# Designing a minibinder for a Thermus acetyltransferase

The target is a GNAT family acetyltransferase from Thermus, or possibly one domain of it.

Target sequence: MIRPLLPGGWETARALLQEANLPLEGLEAARLFLLEEEGHPLGLVGYEGYPPFALLRSLVVAKEFRGRGLGLRLLRFAINEVKSRGFKEAYALSQTISELLVREGFAEVPRQMAPPPLLASQEFQGACPASARLFRMVFEDET

The site takes in the target's N-terminal stretch (Met1, Arg3, Pro4, Leu5, Leu6, Pro7, Gly8 and Trp10), a segment running from helix into strand (Leu27 to Leu32), and the helical residues Glu81 and Arg85. It offers both hydrophobic and charged surfaces.

The binder is a 69-residue minibinder whose starting version cannot be placed on the target with confidence.

Starting sequence: NRSRRTGRLVLAEFEGGFPFEADVEEMAAIIEAAESMPDLLERVKRRYPQLSADEVERLLNAVEKYLRQ

Here is the predicted structure of the unmutated complex.
Amino acid sequence: MIRPLLPGGWETARALLQEANLPLEGLEAARLFLLEEEGHPLGLVGYEGYPPFALLRSLVVAKEFRGRGLGLRLLRFAINEVKSRGFKEAYALSQTISELLVREGFAEVPRQMAPPPLLASQEFQGACPASARLFRMVFEDET
Amino acid sequence: NRSRRTGRLVLAEFEGGFPFEADVEEMAAIIEAAESMPDLLERVKRRYPQLSADEVERLLNAVEKYLRQ
């Protein structure tokens, strides 16, 4: 099950991110979701809201469970979550999951095209490497 | 049917006080609306100002266990 991260899950989320050498900076700005099966933490995903934009972050699968499609499951969940919340565009900085992002409907864009509100995020302020590529997905309007 | 109508959670672990009751549907809505963990904790504290920070965490853990049934 993928569920909102609650206070009892903070240590688990931190451990997952540290195992993957992903940034802990700025997590307080993020809404986080934990994938857990039978009491086993399998992965994490989150987003930061900068209406009308969302910045996806902290997508990680526990090392022992990689290669089973869980990263795709987490990514799809995050996309659906930000869409259901009314965000118009989703962004991600990535070095390692670019093919997954493109497959799911993101397109690479120049980092200079990042909407200004995202530049306040810790990921843009230096938590993610300068070499990380920027990806964008635009959602359809509903009327 | 009482089970369909009782979305209430009683926290018998609260020491030194009366049993605390929380509406599980209300708590689920608070969790859904929260924008971050600090926002979640503040929303719960605002709804139940008598709870300490530790009791807010225990309430959220109890709600999570209930919803996982």
């Amino acid at each position: 099950m993928i569920r909102p991260l609650l206070p009892g899950g903070w240590e688990t989320a931190r451990a997952l991110l540290q195992e993957a050498n992903l940034p802990l900076e700025g997590l307080e700005a993020a809404r986080l979701f934990l994938l857990e099966e039978e009491g086993h933490p399998l992965g994490l995903v989150g987003y930061e809201g900068y209406p009308p934009f969302a910045l996806l972050r902290s997508l990680v699968v526990a090392k022992e469970f990689r290669g089973r499609g869980l990263g795709l499951r987490l990514l799809r969940f995050a996309i659906n979550e930000v869409k259901s919340r009314g965000f118009k565009e989703a962004y991600a900085l990535s070095q390692t999951i670019s093919e997954l992002l493109v497959r799911e409907g993101f397109a690479e864009v120049p980092r200079q095209m990042a909407p200004p509100p995202l530049l306040a995020s810790q990921e843009f302020q230096g938590a993610c490497p300068a070499s990380a590529r920027l990806f964008r997905m635009v959602f359809e309007d509903e009327t | 049917n009482r089970s369909r109508r009782t979305g209430r959670l009683v926290l018998a672990e609260f020491e030194g006080g009366f049993p605390f009751e929380a509406d599980v549907e209300e708590m689920a809505a608070i969790i859904e609306a929260a924008e971050s963990m600090p926002d979640l904790l503040e929303r719960v504290k605002r709804r139940y100002p008598q709870l300490s920070a530790d009791e807010v965490e225990r309430l959220l853990n109890a709600v999570e266990k209930y919803l996982r049934q």

All structures here are computer models, and every effect on binding is predicted from them rather than measured. Each mutant carries substitutions in the binder and is compared with the parent sequence, meaning the best design up to that point.

1. Does Glu64→Tyr enhance binding to the target? Prediction: no, it diminishes it. An acidic side chain in the binder's third helix becomes a large aromatic one. Neither version docks convincingly, so no contact can be blamed, and the parent sequence stays.

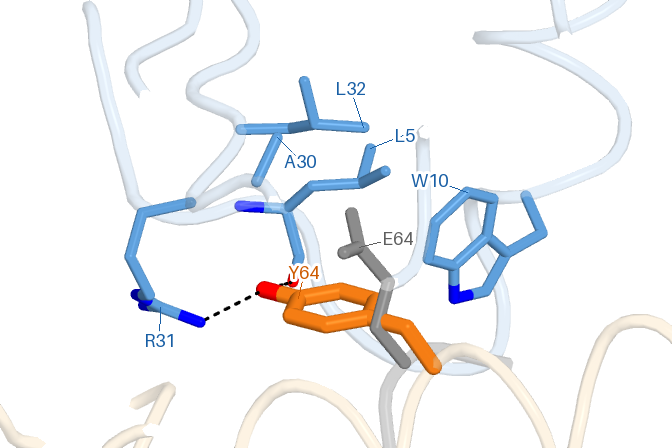
Glu64→Tyr near target Leu5, Trp10 and Arg31, with the old binder laid onto the new pose, the old side chain in gray, the new in orange and target residues in blue. Dashes in these pictures mark polar contacts in a single prediction; only those that persist from model to model count as bonds in the text.

2. Is the Met37→Gln mutant likely to gain or lose affinity? Prediction: likely to lose it. Glutamine is about as long as this second-helix methionine but ends in a polar amide. Lost hydrophobic character may matter, though neither pose is reliable enough to say.

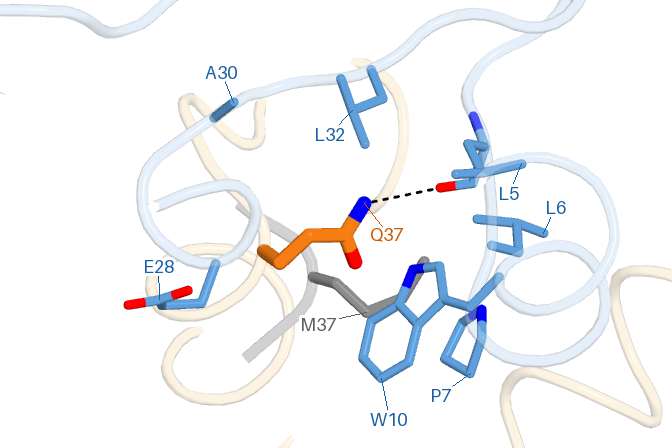
Met37→Gln with target Leu5, Leu6, Pro7 and Trp10.

3. Is the Asn61→Gln mutant a poorer binder than the parent sequence? Prediction: no, an equivalent one. This third-helix substitution keeps the amide and extends it by a methylene group. The binder's placement remains uncertain, and the asparagine is kept.

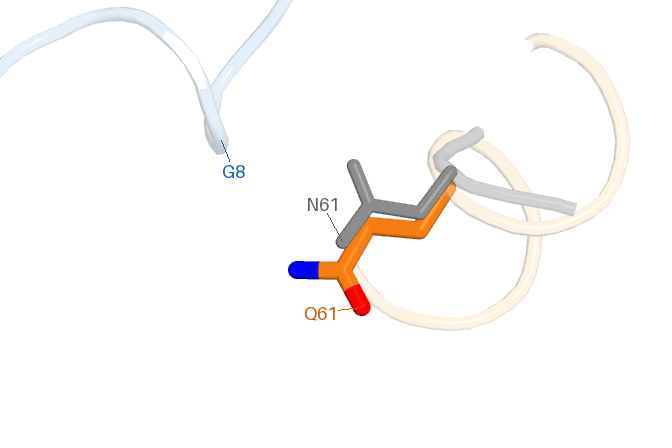
Asn61→Gln beside target Gly8.

4. Would Glu35→Leu tighten or loosen the grip on the target? Prediction: loosen it. A charged residue in the loop between the binder's first two helices turns hydrophobic. There is no trustworthy interface before or after to explain the result.

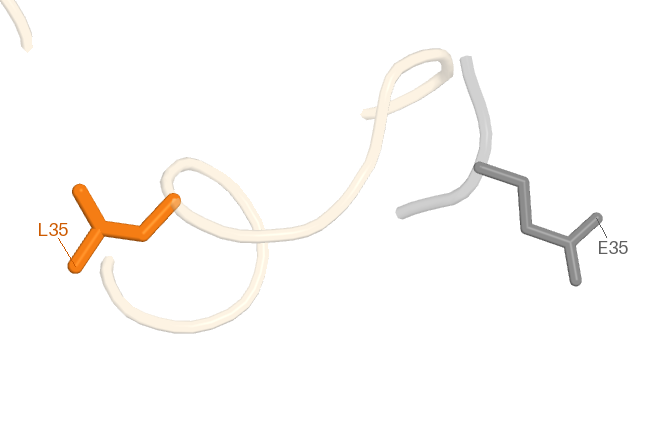
Glu35→Leu, with the old binder laid onto the new pose and no target residue close enough to draw.

5. Is Ile31→Glu affinity-enhancing, affinity-reducing or neutral? Prediction: affinity-reducing. The substitution puts a charge in place of a branched hydrocarbon in the binder's first helix. That could cost packing within the binder or against the target, but the uncertain poses cannot settle it.

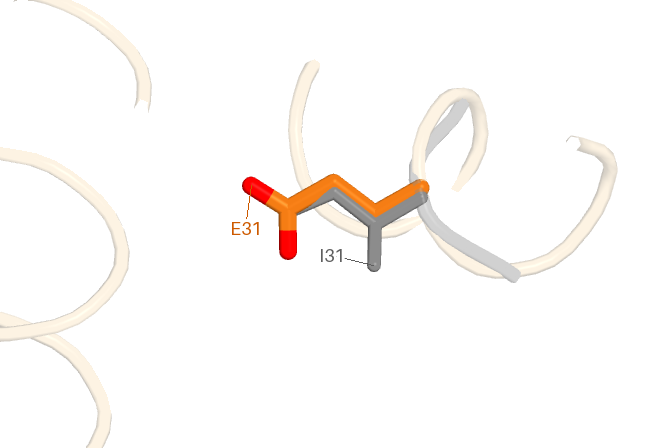
Ile31→Glu, with the old binder laid onto the new pose and no target residue within drawing range.

6. Is binding enhanced by Ala34→Leu? Prediction: no, diminished. Leucine adds bulk to the binder loop that follows the first helix. Crowding is conceivable, although the mutant docks no more convincingly than the parent sequence.

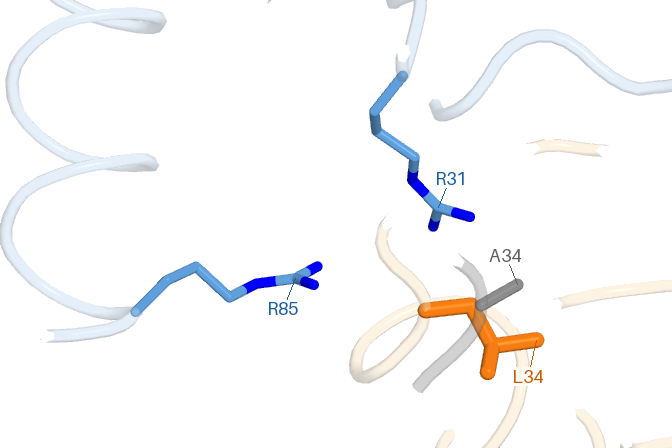
Ala34→Leu with target Arg31 and Arg85.

7. Should Leu60→Ile + Glu64→Met gain or lose affinity? Prediction: it is likely to lose affinity. In the binder's third helix, one substitution moves a branch closer to the backbone and the other removes a charge. Their effects cannot be separated, and no dependable pose emerges.

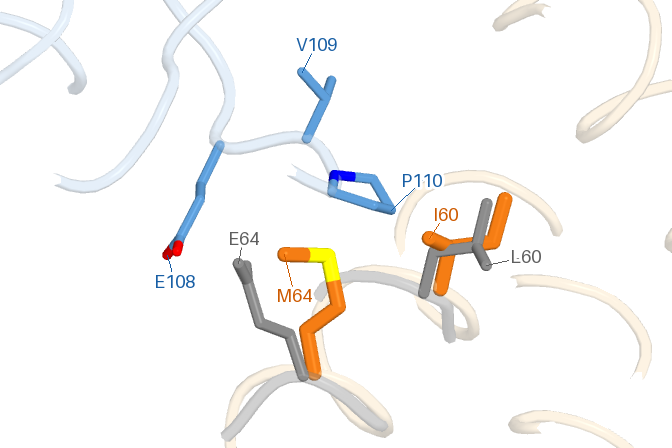
Leu60→Ile + Glu64→Met near target Glu108, Val109 and Pro110, with the old binder laid onto the new pose.

8. Does Met37→Tyr make a poorer binder than the parent sequence? Prediction: yes, a poorer one. A flexible second-helix side chain gives way to a broad, rigid ring. With the placement still unresolved, contacts offer no explanation, and the starting sequence remains the parent.

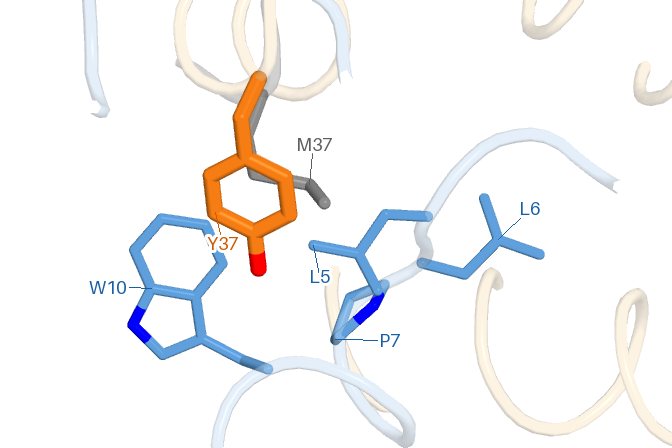
Met37→Tyr among target Leu5, Leu6, Pro7 and Trp10.

9. Would Arg68→Lys tighten or loosen the grip? Prediction: tighten it. The binder now settles into a credible pose, with Lys68, at the end of its third helix, resting against target Arg3 and forming a salt bridge with target Glu36. Both side chains are positive, so perhaps lysine's smaller tip fits more easily beside the target's arginine. This mutant becomes the parent sequence.

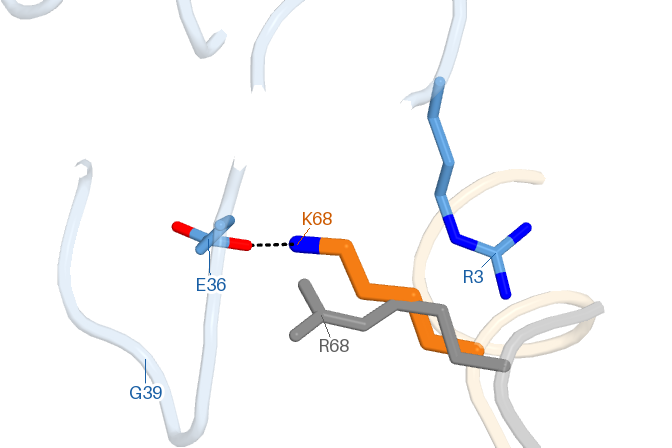
Arg68→Lys with target Arg3, Glu36 and Gly39.

10. With Lys68 in place, is Glu64→Tyr affinity-enhancing, affinity-reducing or neutral? Prediction: strongly affinity-reducing. Binder Glu64 lies against target Leu6 in the parent sequence, and with tyrosine there the model can no longer place the binder reliably. Every replacement tried here, including methionine in the double mutant, removes the negative charge and fares worse. The acid may therefore matter, and the ring may also be too bulky.

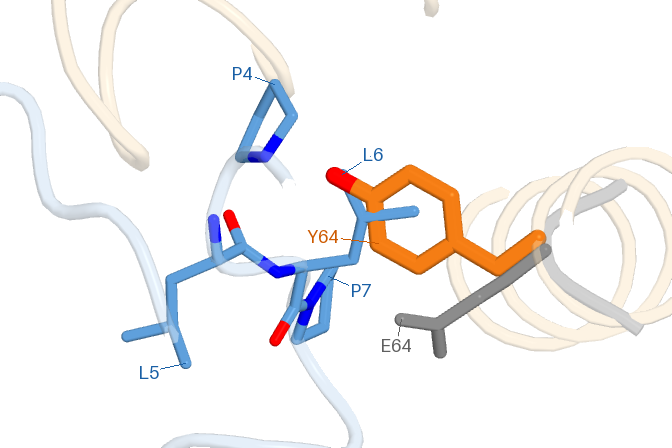
Glu64→Tyr near target Pro4, Leu5, Leu6 and Pro7, with the mutant laid onto the earlier design's pose.

11. Does Met37→Gln enhance binding in the Lys68 background? Prediction: no, it diminishes it. Binder Met37 nestles among target Leu5, Leu6, Pro7 and Trp10, a hydrophobic patch well suited to methionine. With glutamine the pose becomes uncertain again, suggesting that this parent sequence depends on that packing.

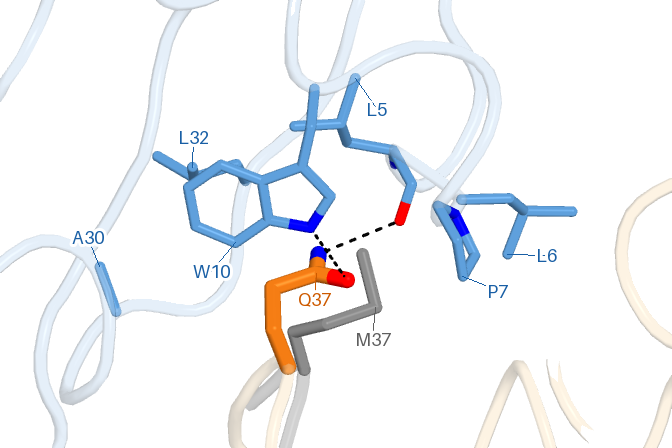
Met37→Gln with target Leu5, Leu6, Pro7, Trp10, Ala30 and Leu32.

12. Is the Pro38→Lys mutant likely to gain or lose affinity? Prediction: likely to gain it. Proline, near the start of the binder's second helix, leans on target Glu28 but has no backbone NH to donate. Lysine has one, and its main chain hydrogen-bonds to that of Glu28. Nearby, binder Ser36 meets target Ala29 and Ala30, while binder Met37 gains a backbone hydrogen bond with Ala30 and loses touch with target Leu5. The gain plausibly comes from this closer backbone pairing, and Lys38 is carried forward.

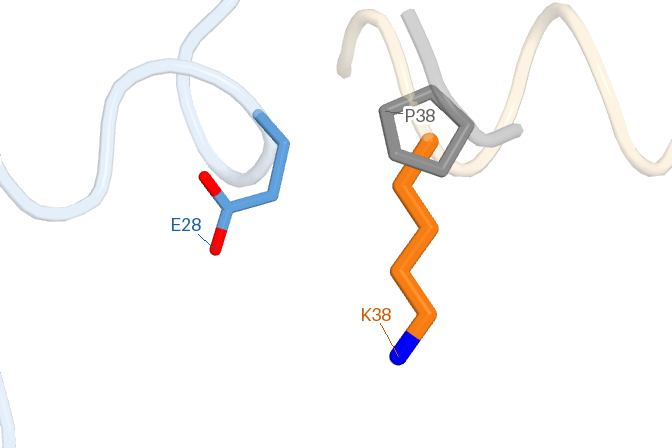
Pro38→Lys beside target Glu28.

13. Is the Lys38→Tyr mutant a poorer binder than the parent sequence? Prediction: yes, a poorer binder. Tyrosine keeps the backbone hydrogen bond to target Glu28 and even adds packing against Glu28 and Ala29, so the contacts alone do not account for the drop. Lysine's positive charge may suit the acidic Glu28 better than either proline or tyrosine does, although no salt bridge is modelled. Lys38 stays.

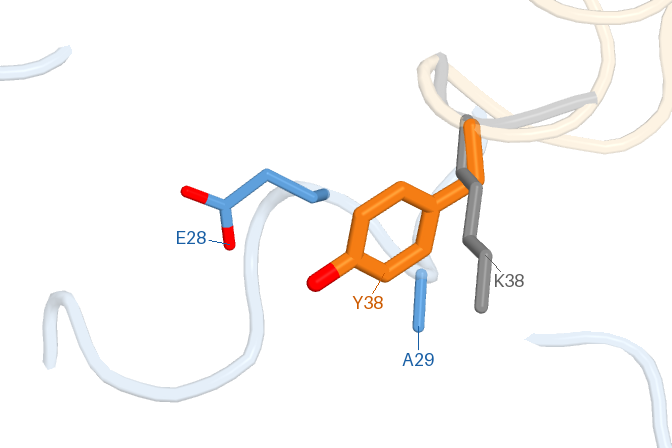
Lys38→Tyr with target Glu28 and Ala29.

14. On the current parent sequence, would Glu35→Leu tighten or loosen the grip? Prediction: loosen it. Binder Glu35 only grazes target Arg31, and leucine merely brushes target Ala30, Arg31 and Arg85. Binder Met37 regains its contact with target Leu5, without rescuing the mutant. A largely exposed loop position near arginines probably suits an acid better than a hydrocarbon, and the glutamate is kept.

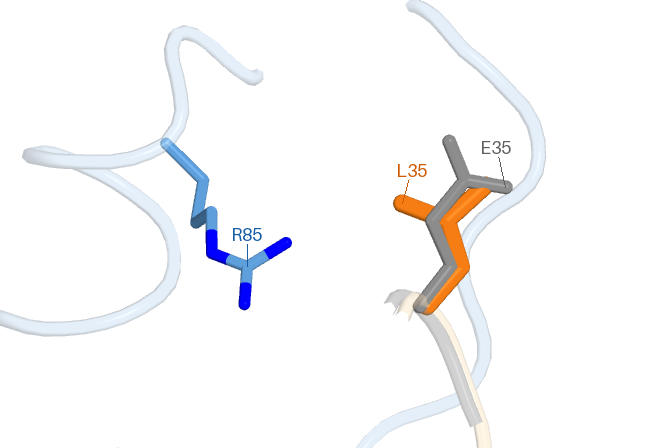
Glu35→Leu near target Arg85.

15. Is Met37→Gln + Lys68→Trp affinity-enhancing, affinity-reducing or neutral? Prediction: affinity-enhancing. Binder position 68 trades its salt bridge with target Glu36 for broad contact between the tryptophan and target Met1, Arg3, Pro4 and Leu6. Binder Gln37 gives up methionine's packing against target Leu6, Pro7 and Trp10 and lies against target Glu28 and Leu32 instead. It keeps the backbone bond with target Ala30, adds one with Glu28, and uses its side-chain amide to reach the backbone of target Leu5. Elsewhere, binder Ser36 hydrogen-bonds to the Glu28 backbone, binder Leu41 meets target Trp10 and binder Glu64 meets target Arg3, while binder Ile31 loses a backbone hydrogen bond to target Arg31. Gln37 alone was unfavorable in earlier backgrounds, but neither substitution is tested alone on this one, so the credit goes to the pair. Both enter the parent sequence.

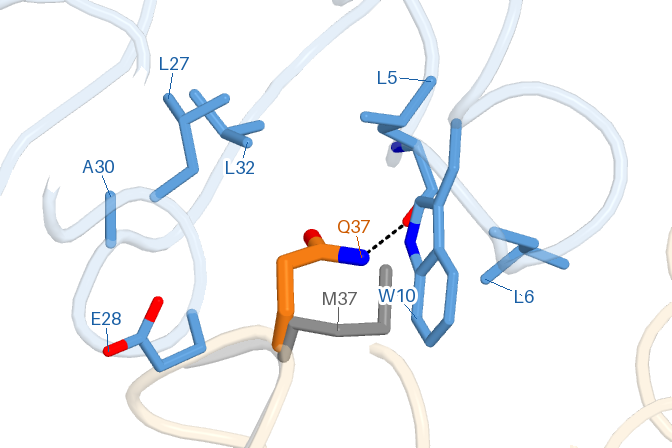
The Met37→Gln substitution of the double mutant, with target Leu5, Glu28, Ala30 and Leu32.

16. Is binding enhanced by Glu32→Gln? Prediction: no, it is essentially unaltered. In the binder's first helix, either residue hydrogen-bonds through its backbone to target Arg31 and Arg85. Removing the charge sacrifices a salt bridge with Arg31 but also ends a like-charge encounter with target Glu81, and the effects may cancel. Binder Glu57 also comes into contact with target Trp10. The parent sequence keeps its glutamate.

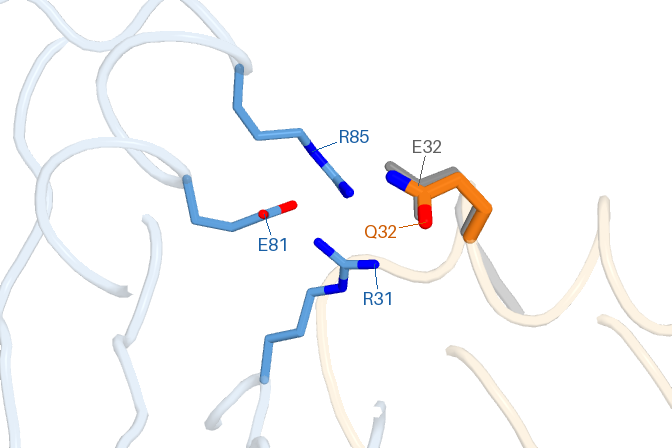
Glu32→Gln with target Arg31, Glu81 and Arg85.

17. Is the Gln37→Phe mutant likely to gain or lose affinity? Prediction: likely to lose it. Phenylalanine returns to the hydrophobic patch of target Leu6, Pro7 and Trp10 and preserves the backbone bonds with target Glu28 and Ala30, but its ring cannot hydrogen-bond to target Leu5. Binder Ser36 loses its bond to the Glu28 backbone and binder Leu41 parts from Trp10, though binder Ile31 recovers its bond to target Arg31. Since tyrosine also fared poorly here, the position may favor a slender, flexible side chain over a ring. Gln37 stays.

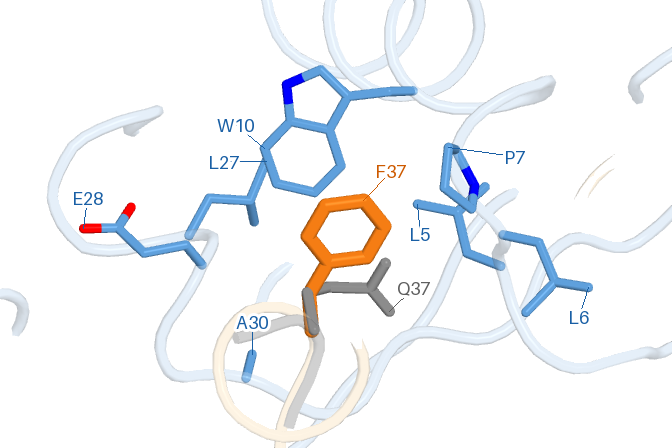
Gln37→Phe with target Leu5, Leu6, Pro7, Trp10, Glu28 and Ala30.

The best design overall is mutant 15, which differs from the start by Met37→Gln + Pro38→Lys + Arg68→Trp. It is predicted to bind far better than the starting sequence, and its interface is modelled with confidence.

Final sequence: NRSRRTGRLVLAEFEGGFPFEADVEEMAAIIEAAESQKDLLERVKRRYPQLSADEVERLLNAVEKYLWQ

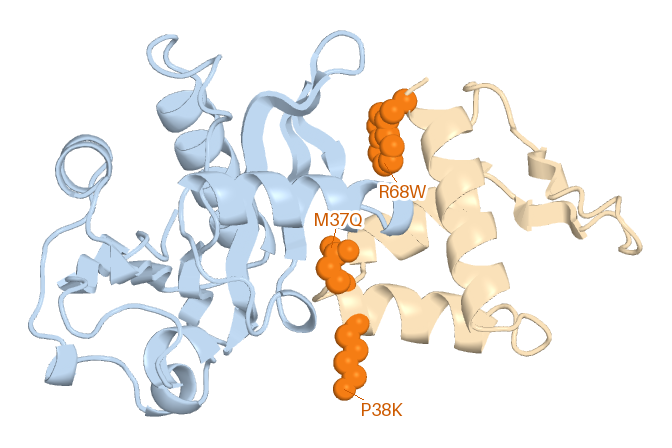
The final complex, with the target in pale blue, the binder in pale orange and the side chains that differ from the start as orange spheres.

So what does this target want from a binder? The predictions favor close backbone pairing between binder positions 36 to 38 and target Glu28 to Ala30. That means a small polar serine at 36, a slender side chain at 37 and lysine at 38. At 37, glutamine is favored in the company of Trp68, while methionine does better in the earlier backgrounds.

Along the target's N-terminal stretch, the favored design relies largely on packing. Binder Trp68 covers target Met1, Arg3, Pro4 and Leu6, and binder Ile31 also meets Pro4 and Leu6. Binder Glu57 and Leu60 rest on target Pro7, and binder Leu41 on target Trp10. Binder Glu64 touches Leu6 and forms a salt bridge with Arg3, which argues for an acid there. Binder Asn61 hydrogen-bonds to the backbone of target Gly8, while the backbones of binder Glu32 and Ala34 engage target Arg31 and Arg85. Positions 32 and 61 each appear to tolerate glutamine, though 61 was tested only before a reliable pose appeared.

The predictions disfavor aromatic rings at binder positions 37, 38 and especially 64, proline at 38, leucine at loop positions 34 and 35, and an acid at 31. They also suggest that extra hydrophobic contact is no guarantee of improvement, particularly when it comes at the cost of a hydrogen bond or a well-placed charge.